# Reading a Helical Interface on an Ascorbate-Specific EIIA Component

The target is the ascorbate-specific PTS system EIIA component from Bacillales.

Target sequence: MLHELITRDTIVLKEEVRNWKEAIQYASEPLLKKGWIEPEYVKAMIHIIETLGPYVVLTPHVAIAHARPDAGVNRLSMSLLRLKKSVSFGRGQEVHLIIILAAIDQKLHLHALSDLSQLLSEEKNIERMIHTEKIEEIEELIHQYSRKQCN

Starting binder, the first reference: SSSKKIKEAKEAFENLIREVLPEKLDDIDFMIAGLKARIKLFRKGDFTEDQLRKAYEEVKKKFNQ

In silico complex, binder last:
């Protein structure tokens, strides 16, 4: 469930960052502090983005970063950085929401990715997350989309 | 019918994933490309979440072959 992975402890609110590398670093901080990922994992994610370009942008305003589990993942975890002012991921891709995915295996995050896809499919949800001053609003949206019983 | 819509979703997934997946890197990369495709297809309004879920699972199975 998405709400079990992106929690108040792994949500970071900032006004802006200098560049997308700094965005990845800030988004990774809660997971690093908990020991759920290693510094090597942050470097691996940056390298993948440098090499493969903008496929990390899921939809306008939203990126998801990941690397191979053997690059320094200790626990299945996710974080969310929200920027009030966008940062460029290159090729005209402006991003406000940066999600870190630290996966150990593929089965555990299928439910979370399904929840995430439903949350992100409604543009109004993205707008609310970008503009809110209250971390509680983001937490509530995530819970709303994590507790759906039908699909 | 729902079966016809699932076939349509499968074809759409295959096309979108091929566009973004330059070479198989690992299964997580495939899942991310699929997530991007799922969001795009859902927003077009042509498919339900259940149709997209079922179609994606069939595309993933074929991709691993």
């Amino acid at each position: 469930m998405l709400h079990e992975l992106i929690t108040r402890d792994t949500i970071v609110l900032k006004e802006e960052v200098r560049n997308w590398k700094e965005a990845i670093q800030y988004a990774s901080e809660p997971l690093l502090k908990k020991g759920w990922i290693e510094p090597e994992y942050v470097k691996a994610m940056i390298h993948i983005i440098e090499t493969l370009g903008p496929y990390v942008v899921l939809t306008p305003h939203v990126a998801i970063a990941h690397a191979r589990p053997d690059a320094g993942v200790n626990r299945l975890s996710m974080s969310l950085l929200r920027l009030k002012k966008s940062v460029s991921f290159g090729r005209g891709q402006e991003v406000h929401l940066i999600i870190i995915l630290a996966a150990i295996d593929q089965k555990l995050h299928l439910h979370a990715l399904s929840d995430l896809s439903q949350l992100l499919s409604e543009e109004k949800n993205i707008e609310r997350m970008i503009h809110t001053e209250k971390i509680e609003e983001i937490e509530e949206l995530i819970h709303q989309y994590s507790r759906k019983q039908c699909n | 019918s729902s079966s016809k819509k699932i076939k349509e979703a499968k074809e759409a997934f295959e096309n979108l994933i091929r566009e973004v997946l330059p070479e198989k890197l690992d299964d997580i990369d495939f899942m991310i490309a699929g997530l991007k495709a799922r969001i795009k297809l859902f927003r077009k309004g042509d498919f339900t979440e259940d149709q997209l879920r079922k179609a994606y699972e069939e595309v993933k199975k074929k991709f691993n072959q």

All structures and binding outcomes below were computed by a model, not measured in a laboratory.

## 1. L25G and R43K

Two swaps were made in the binder. L25, in the loop before helix 2, had no steady partner on the target. R43, near the end of helix 2, hydrogen-bonded to target T59 and to the backbone of L120 and S121, lay against T59 and S121, and formed a salt bridge with E123.

The double mutant was classed as affinity-neutral by prediction, and the reference stayed as it was. G25 still touched nothing, while K43 kept only the T59 hydrogen bond. The swaps came together, so small opposing effects could be hidden.

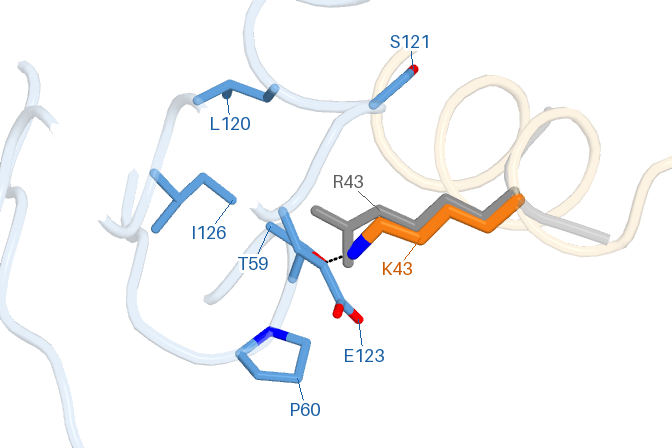
Close-up of R43K, with the old side chain gray, the new one orange and target residues including T59, S121 and E123 blue. Here and below, any dashes link polar atoms that lie close in one sampled model; a bond that most other predictions lack is treated as absent in the text.

## 2. F42M

The phenylalanine at 42, on helix 2, rested against target S121. This swap replaced its aromatic ring with methionine's flexible, unbranched chain.

The variant was predicted to bind about on par with the reference, which was kept. M42 reached S117 and Q118 as well as S121. Both side chains are large and mostly nonpolar, which may be why the exchange made little difference here.

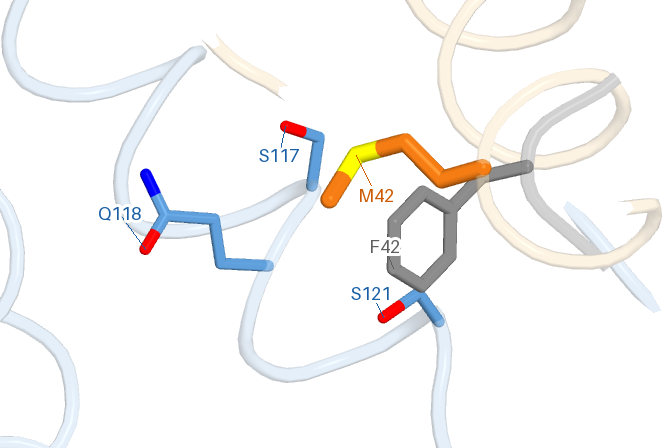
Close-up of F42M beside target residues S117, Q118 and S121.

## 3. D29T and M31Q

Both swaps fell on helix 2. D29 hydrogen-bonded to target H66, and M31 packed among Q106, H109, L110 and L113.

Following D29T and M31Q, predicted binding was greatly enhanced, and the double mutant became the new reference. T29 now lay against Y55. Q31 hydrogen-bonded to H109 and to the backbone of Q106, while still touching L110. A plausible reason is that glutamine's amide can form hydrogen bonds that methionine's side chain cannot, but this step alone cannot divide the credit between the two positions.

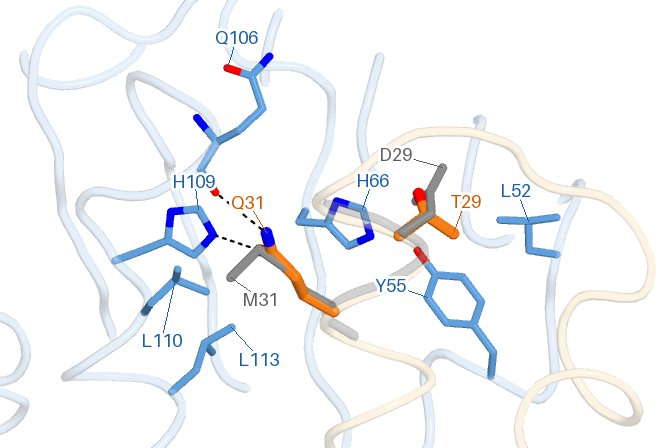
Close-up of D29T and M31Q, with target residues Y55, H66, Q106, H109 and L110 among those drawn.

## 4. L35A

L35, midway along helix 2, packed against target L58 and S117. The swap to alanine cut its side chain back to a single methyl group.

The model classed this mutant as affinity-neutral, and the reference did not change. A35 lost L58 and only grazed L113 and S117. Neighboring contacts shifted too: D26 and D27 gained partners, while T29 lost Y55. Such shifts may have offset the lost leucine surface.

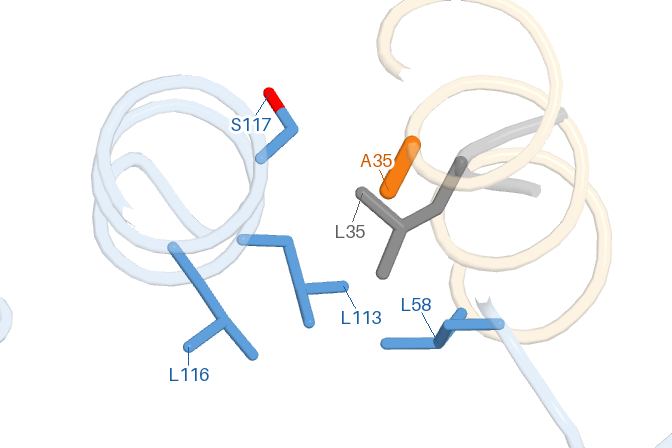
Close-up of L35A near target residues L58, L113, L116 and S117.

## 5. I28A

I28 sits near the start of helix 2, where it packed against target H66, P69 and H109. Alanine keeps the position nonpolar but makes it much smaller.

This binder was predicted to be far looser than the reference, so the swap was dropped. A28 had no steady contact with the target, and Q31 also lost its hydrogen bond to the backbone of Q106. The likely cause is lost nonpolar surface, since alanine is too short to replace isoleucine's contacts.

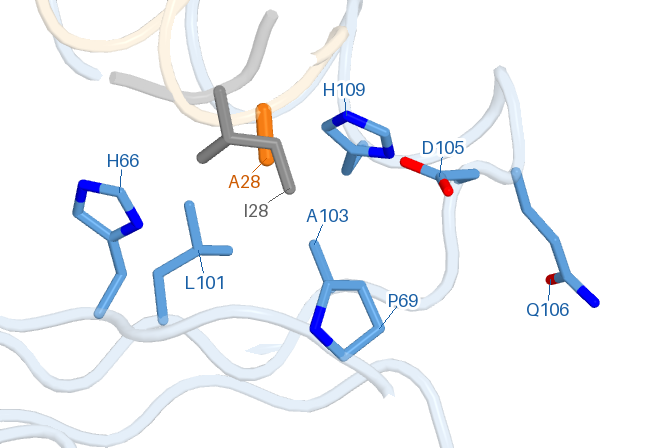
Close-up of I28A, with target residues H66, P69, Q106 and H109 among those shown.

## 6. R38H and I39Y

These neighbors lie in the second half of helix 2. R38 hydrogen-bonded to target S117, and I39 packed against L120.

Following the two swaps, predicted binding was greatly reduced, and the reference stood. H38 merely skimmed S117 and S121. Y39, by contrast, touched L58, T59, L120 and S121, and its side chain hydrogen-bonded to the backbone of S117. The added contacts at 39 do not explain the loss, and the pair leaves open which swap was responsible.

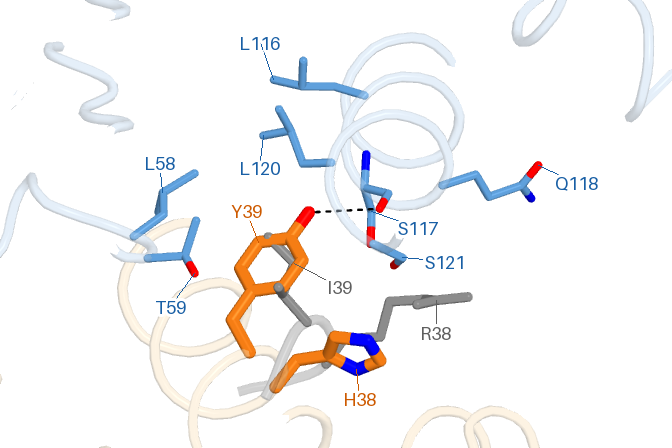
Close-up of R38H and I39Y around target residues L58, T59, S117, L120 and S121.

## 7. L25V

In the current reference, L25 in the loop before helix 2 packed against target L52. Valine is also nonpolar, but shorter and branched closer to the backbone.

The mutant was classed as affinity-enhancing by prediction, and it became the new reference. V25 itself had no steady target contact. Instead, nearby P22 packed against L52, L21 met Y55, and I32 gained H66. The benefit may therefore be indirect, with the smaller residue letting its neighbors settle differently.

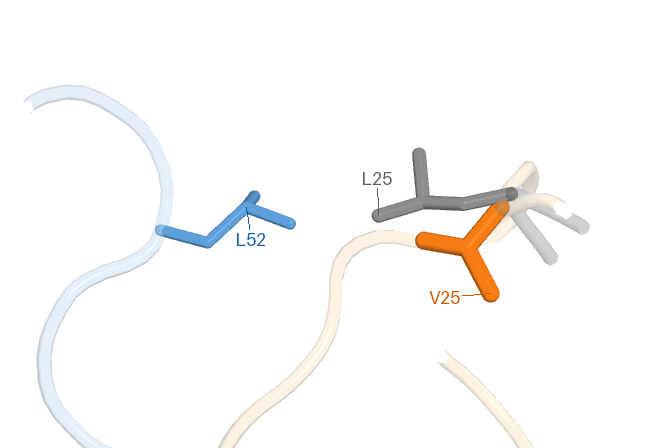
Close-up of L25V near target residue L52.

## 8. F42M

The swap from step 2 was made again, now in the updated reference. F42 still packed against target S121 alone.

This time the binder was predicted to be tighter than the reference, and M42 was carried forward. It touched S117, Q118 and S121, while I39 gained L58 and S117. Methionine's flexible chain may suit this mixed surface, though its direct contacts were the same in step 2. The different outcome suggests that the surrounding design matters.

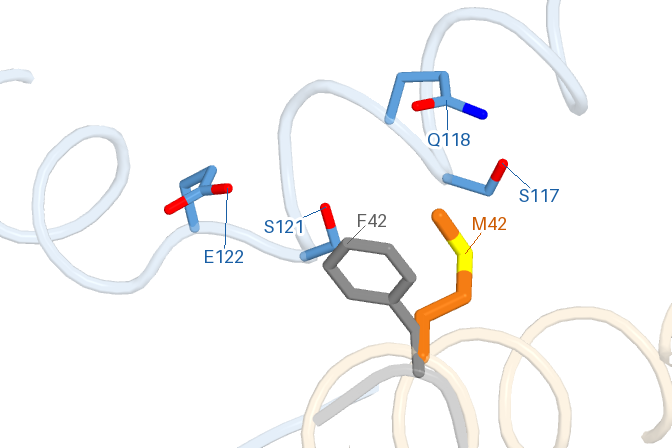
Close-up of F42M in the later reference, with target residues S117, Q118, S121 and E122.

## 9. L35H and R43I

L35 packed against target L58 and S117. R43 held T59 and the backbone of L120 by hydrogen bonds, paired with E123 through a salt bridge, and also lay against S121.

Following L35H and R43I, predicted binding was greatly reduced, and the reference was retained. The model could not place the variant reliably on the target, so no new contacts can be described. Isoleucine cannot form arginine's salt bridge or hydrogen bonds, which may have contributed, but the histidine's share cannot be separated.

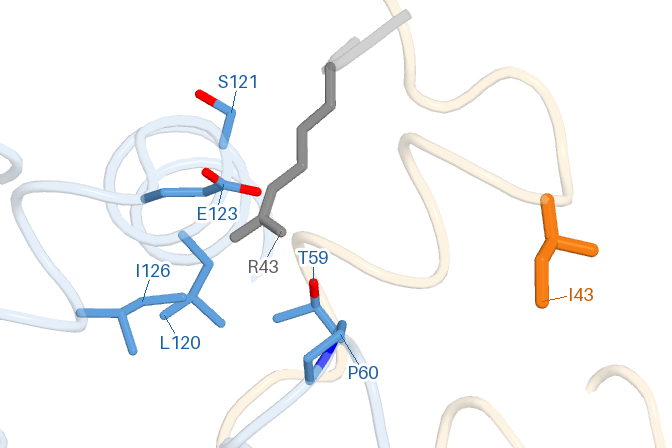
Close-up of R43I laid onto the earlier design's pose, near target residues T59, L120, S121 and E123.

## 10. Q31A

Q31, on helix 2, hydrogen-bonded to target H109 and to the backbone of Q106, and rested against L110. This swap removed the amide and most of the side chain.

The mutant was classed as strongly affinity-reducing by prediction, and Q31 was kept. A31 made only slight contact with H109, L110 and L113. The likeliest reason is the loss of both hydrogen bonds along with much of the side chain's reach.

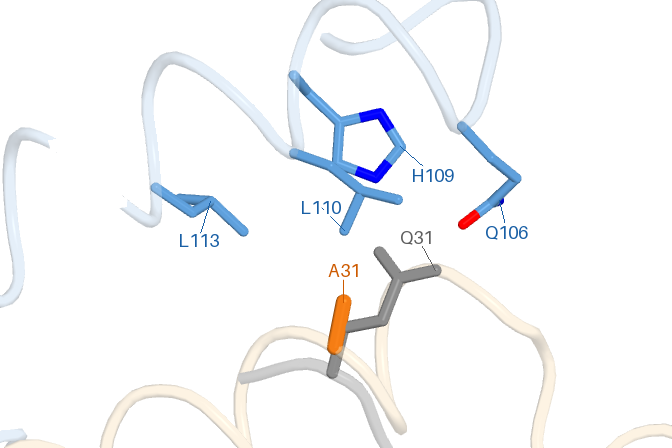
Close-up of Q31A beside target residues Q106, H109, L110 and L113.

## 11. L35A

The swap from step 4 returned in the newer reference, where L35 again packed against target L58 and S117.

The binder was now predicted to be looser than the reference, which remained in place. A35 touched L113 but neither of leucine's former partners. T29 gained a hydrogen bond to H66, evidently without making up the difference. Lost nonpolar surface is a reasonable explanation, and the contrast with step 4 again points to an effect of context.

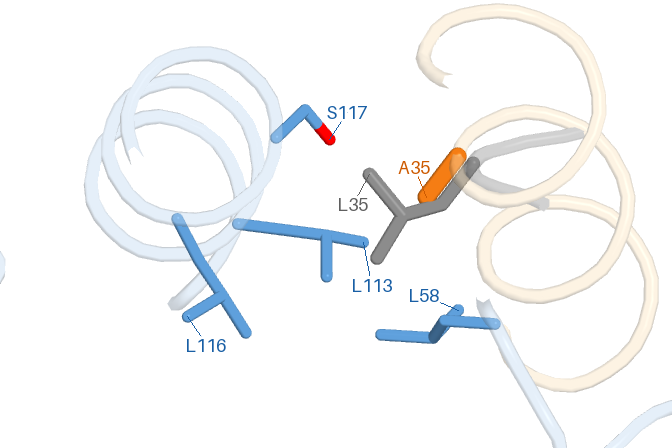
Close-up of L35A in the newer reference, with target residues L58, L113, L116 and S117.

## 12. R43K

Here R43 was changed alone. It hydrogen-bonded to target T59 and the backbone of L120, formed a salt bridge with E123, and packed against T59, S121 and E123.

Following R43K, predicted binding was essentially unaltered, and arginine stayed in the reference. K43 kept the T59 hydrogen bond, the E123 salt bridge and contact with S121, but lost the bond to the L120 backbone. Retaining the positive charge opposite E123 probably explains the tolerance.

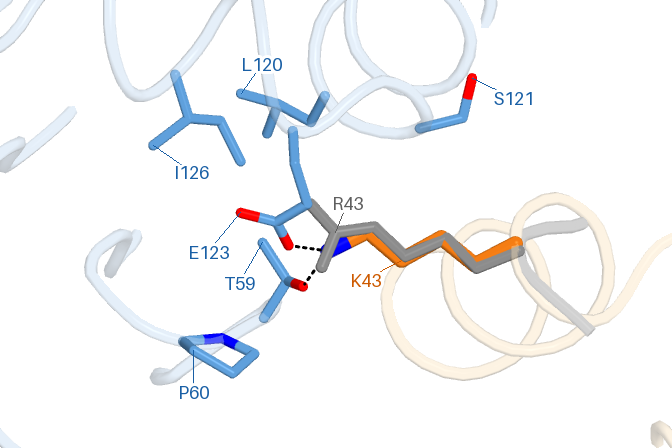
Close-up of R43K as a single swap, near target residues T59, L120, S121 and E123.

## 13. I32M

I32 lies on helix 2, packed among target Y55, I64, H66 and L113. Methionine is similarly nonpolar but longer and unbranched.

The mutant was classed as strongly affinity-reducing by prediction, and the reference did not change. M32 gave up Y55 and gained L101, keeping I64, H66 and L113. Simple loss of contact does not account for so large a drop; the difference in side-chain shape may matter.

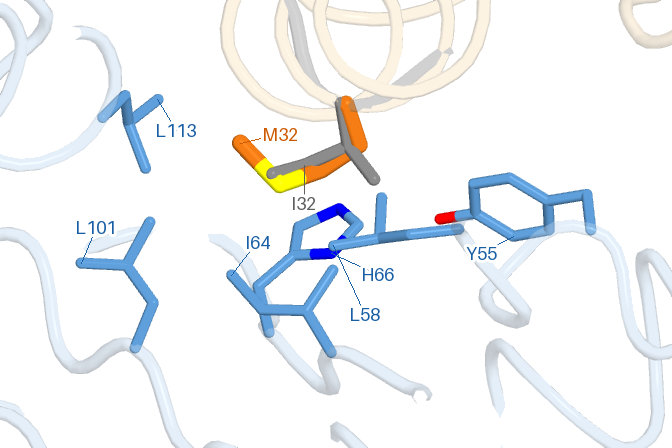
Close-up of I32M, with target residues Y55, I64, H66, L101 and L113 among those drawn.

## 14. I17V

I17, on helix 1, had no steady contact with the target. Valine is one carbon smaller and equally nonpolar.

The variant was predicted to be looser than the reference, so I17 stayed. V17 touched nothing on the target either, and no other interface contacts changed. The contacts leave this result unexplained; a subtle effect on the binder's own packing is possible.

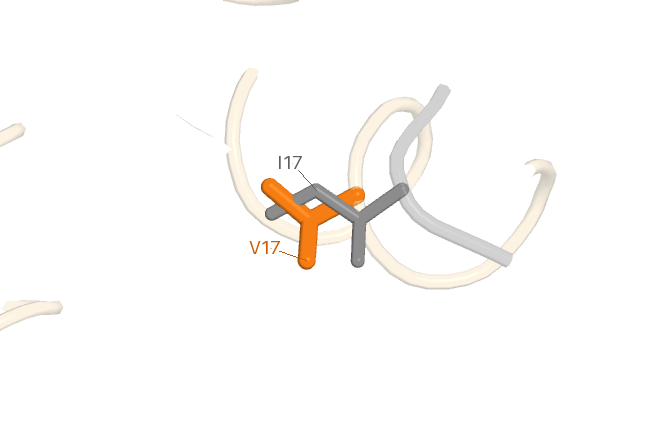
Close-up of I17V, where no target residue is close enough to be drawn.

## 15. L35A and I39V

L35 packed against target L58 and S117, and I39 against L58, T59, S117 and L120. Both swaps shortened nonpolar side chains on helix 2.

Following them, binding was predicted to be reduced, and the reference held. A35 touched L113, while V39 kept T59, S117 and L120 but lost L58. L35A alone gave a similar drop in step 11, so there is no clear sign of a further cost from I39V.

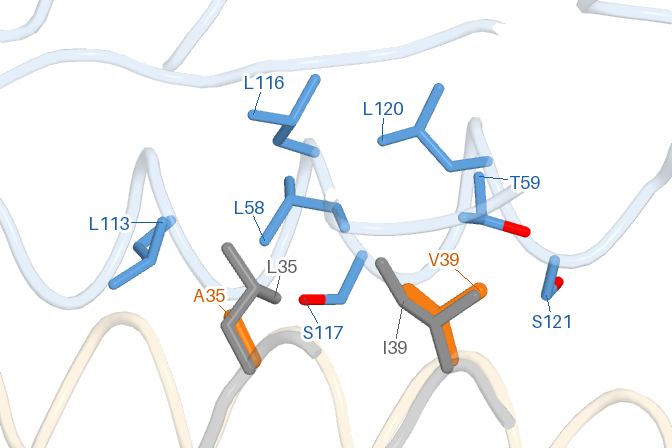
Close-up of L35A and I39V near target residues L58, T59, L113, S117 and L120.

## 16. L35A and R38M

L35A appeared again, this time with R38M. L35 packed against target L58 and S117, and R38 lay against S117.

The double mutant was classed as strongly affinity-reducing by prediction and was set aside. A35 met L113, and M38 only brushed S114 and S117. Contacts from V20, L21 and P22 to Y55 and L52 disappeared, despite new ones from I6 and K10. Since L35A alone cost less in step 11, R38M probably added to the loss.

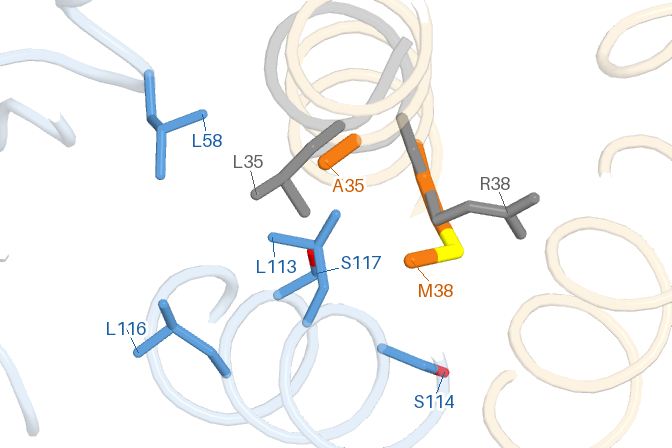
Close-up of L35A and R38M around target residues L58, L113, S114 and S117.

## 17. D26K

D26, in the loop just before helix 2, made only slight contact with target H66 and R68. The swap reversed its charge from negative to positive.

This binder was predicted to be far looser than the reference, which kept D26. K26 sat close to R68, while P22 lost L52 and I32 lost L113. Repulsion between the two positive charges is the most direct explanation.

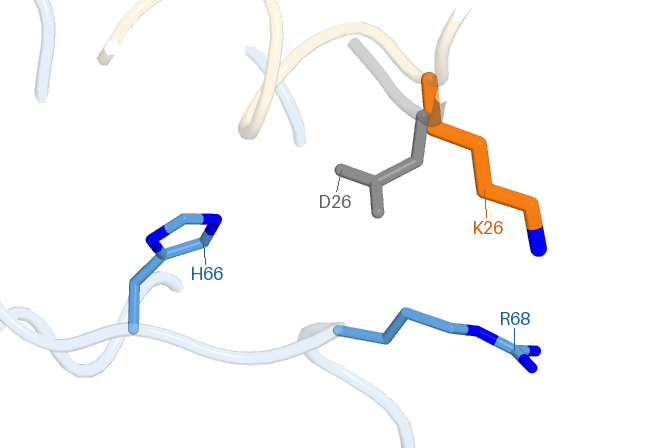
Close-up of D26K beside target residues H66 and R68.

## 18. Q31L

Q31 still hydrogen-bonded to target H109 and the backbone of Q106, and touched L110. Leucine has comparable bulk but no polar group.

Following Q31L, predicted binding was greatly reduced, and glutamine was retained. L31 packed against H109 and L113, but both hydrogen bonds were gone. As with alanine in step 10, the missing amide is the likely reason; here, considerable nonpolar bulk did not compensate.

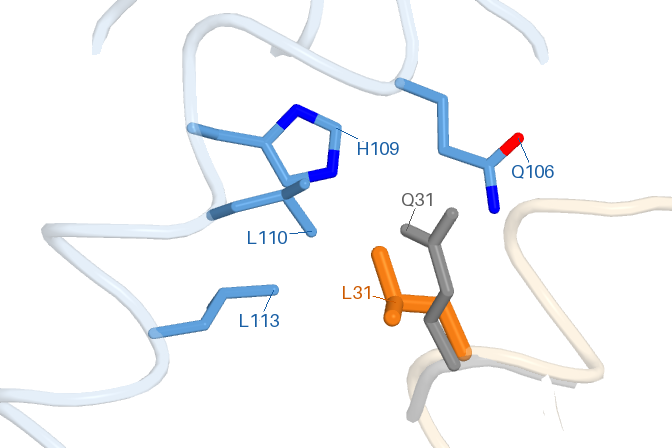
Close-up of Q31L with target residues Q106, H109, L110 and L113.

## 19. M42N

M42, on helix 2, packed against target S117, Q118 and S121. Asparagine is shorter and polar.

The mutant was classed as strongly affinity-reducing by prediction, leaving the reference unchanged. N42 touched only S121. E49 gained contact with Q118, but P22 lost L52 and Q31 lost its hydrogen bond to the Q106 backbone. The shorter, polar side chain probably gave up useful nonpolar contact.

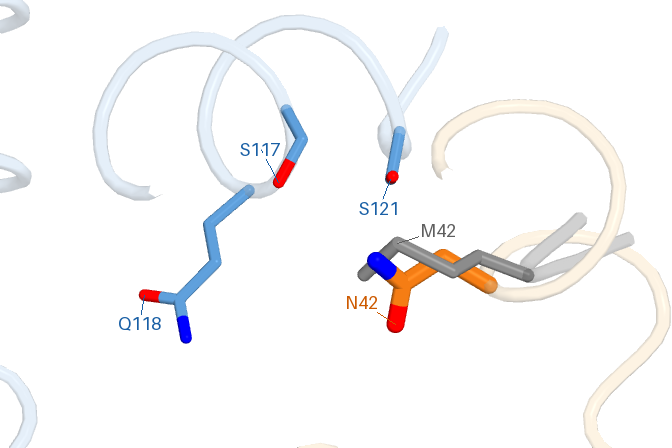
Close-up of M42N near target residues S117, Q118 and S121.

## The final design

The overall best was the reference set in step 8, carrying L25V, D29T, M31Q and F42M. It was predicted to bind far more tightly than the starting design.

Final binder: SSSKKIKEAKEAFENLIREVLPEKVDDITFQIAGLKARIKLMRKGDFTEDQLRKAYEEVKKKFNQ

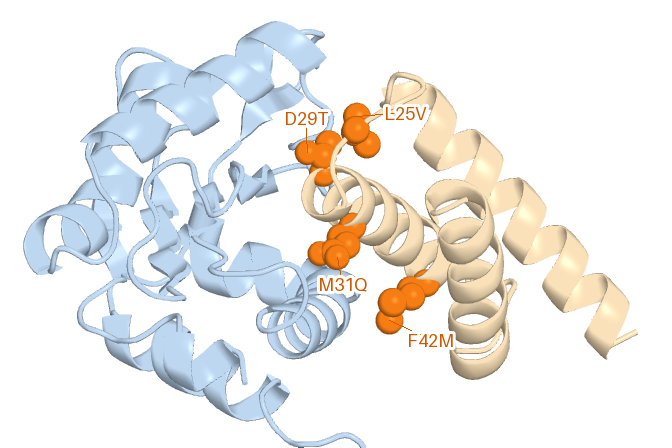
The whole final complex, with the target pale blue, the binder pale orange and the side chains that differ from the start shown as orange spheres.

## What this target wants from a binder

The predictions favor a binder whose helix 2 carries most of the interface, with nonpolar side chains surrounding a few well-placed polar ones. Position 28 needs more bulk than alanine to cover H66, P69 and H109. Position 32 favors isoleucine over methionine among Y55, I64, H66 and L113. At 35, leucine is the safer choice: alanine was neutral in one background but costly in a later one.

Position 31 calls for glutamine, which can hydrogen-bond to H109 and the Q106 backbone; neither alanine nor leucine sufficed. Position 43 favors a positive charge facing E123, with arginine and lysine predicted to be nearly equivalent. Position 42 suits methionine, at least in the later background, and asparagine should be avoided there.

Other lessons are less certain. Arginine at 38 seems worth keeping, but its replacements were tested only alongside other swaps, as were those at 39. The share of T29 in the gain from step 3 also remains unknown. Near R68, position 26 should not carry a positive charge. Finally, V25 and I17 show that residues without steady target contacts can still influence predicted binding, so they should not be treated as free to change.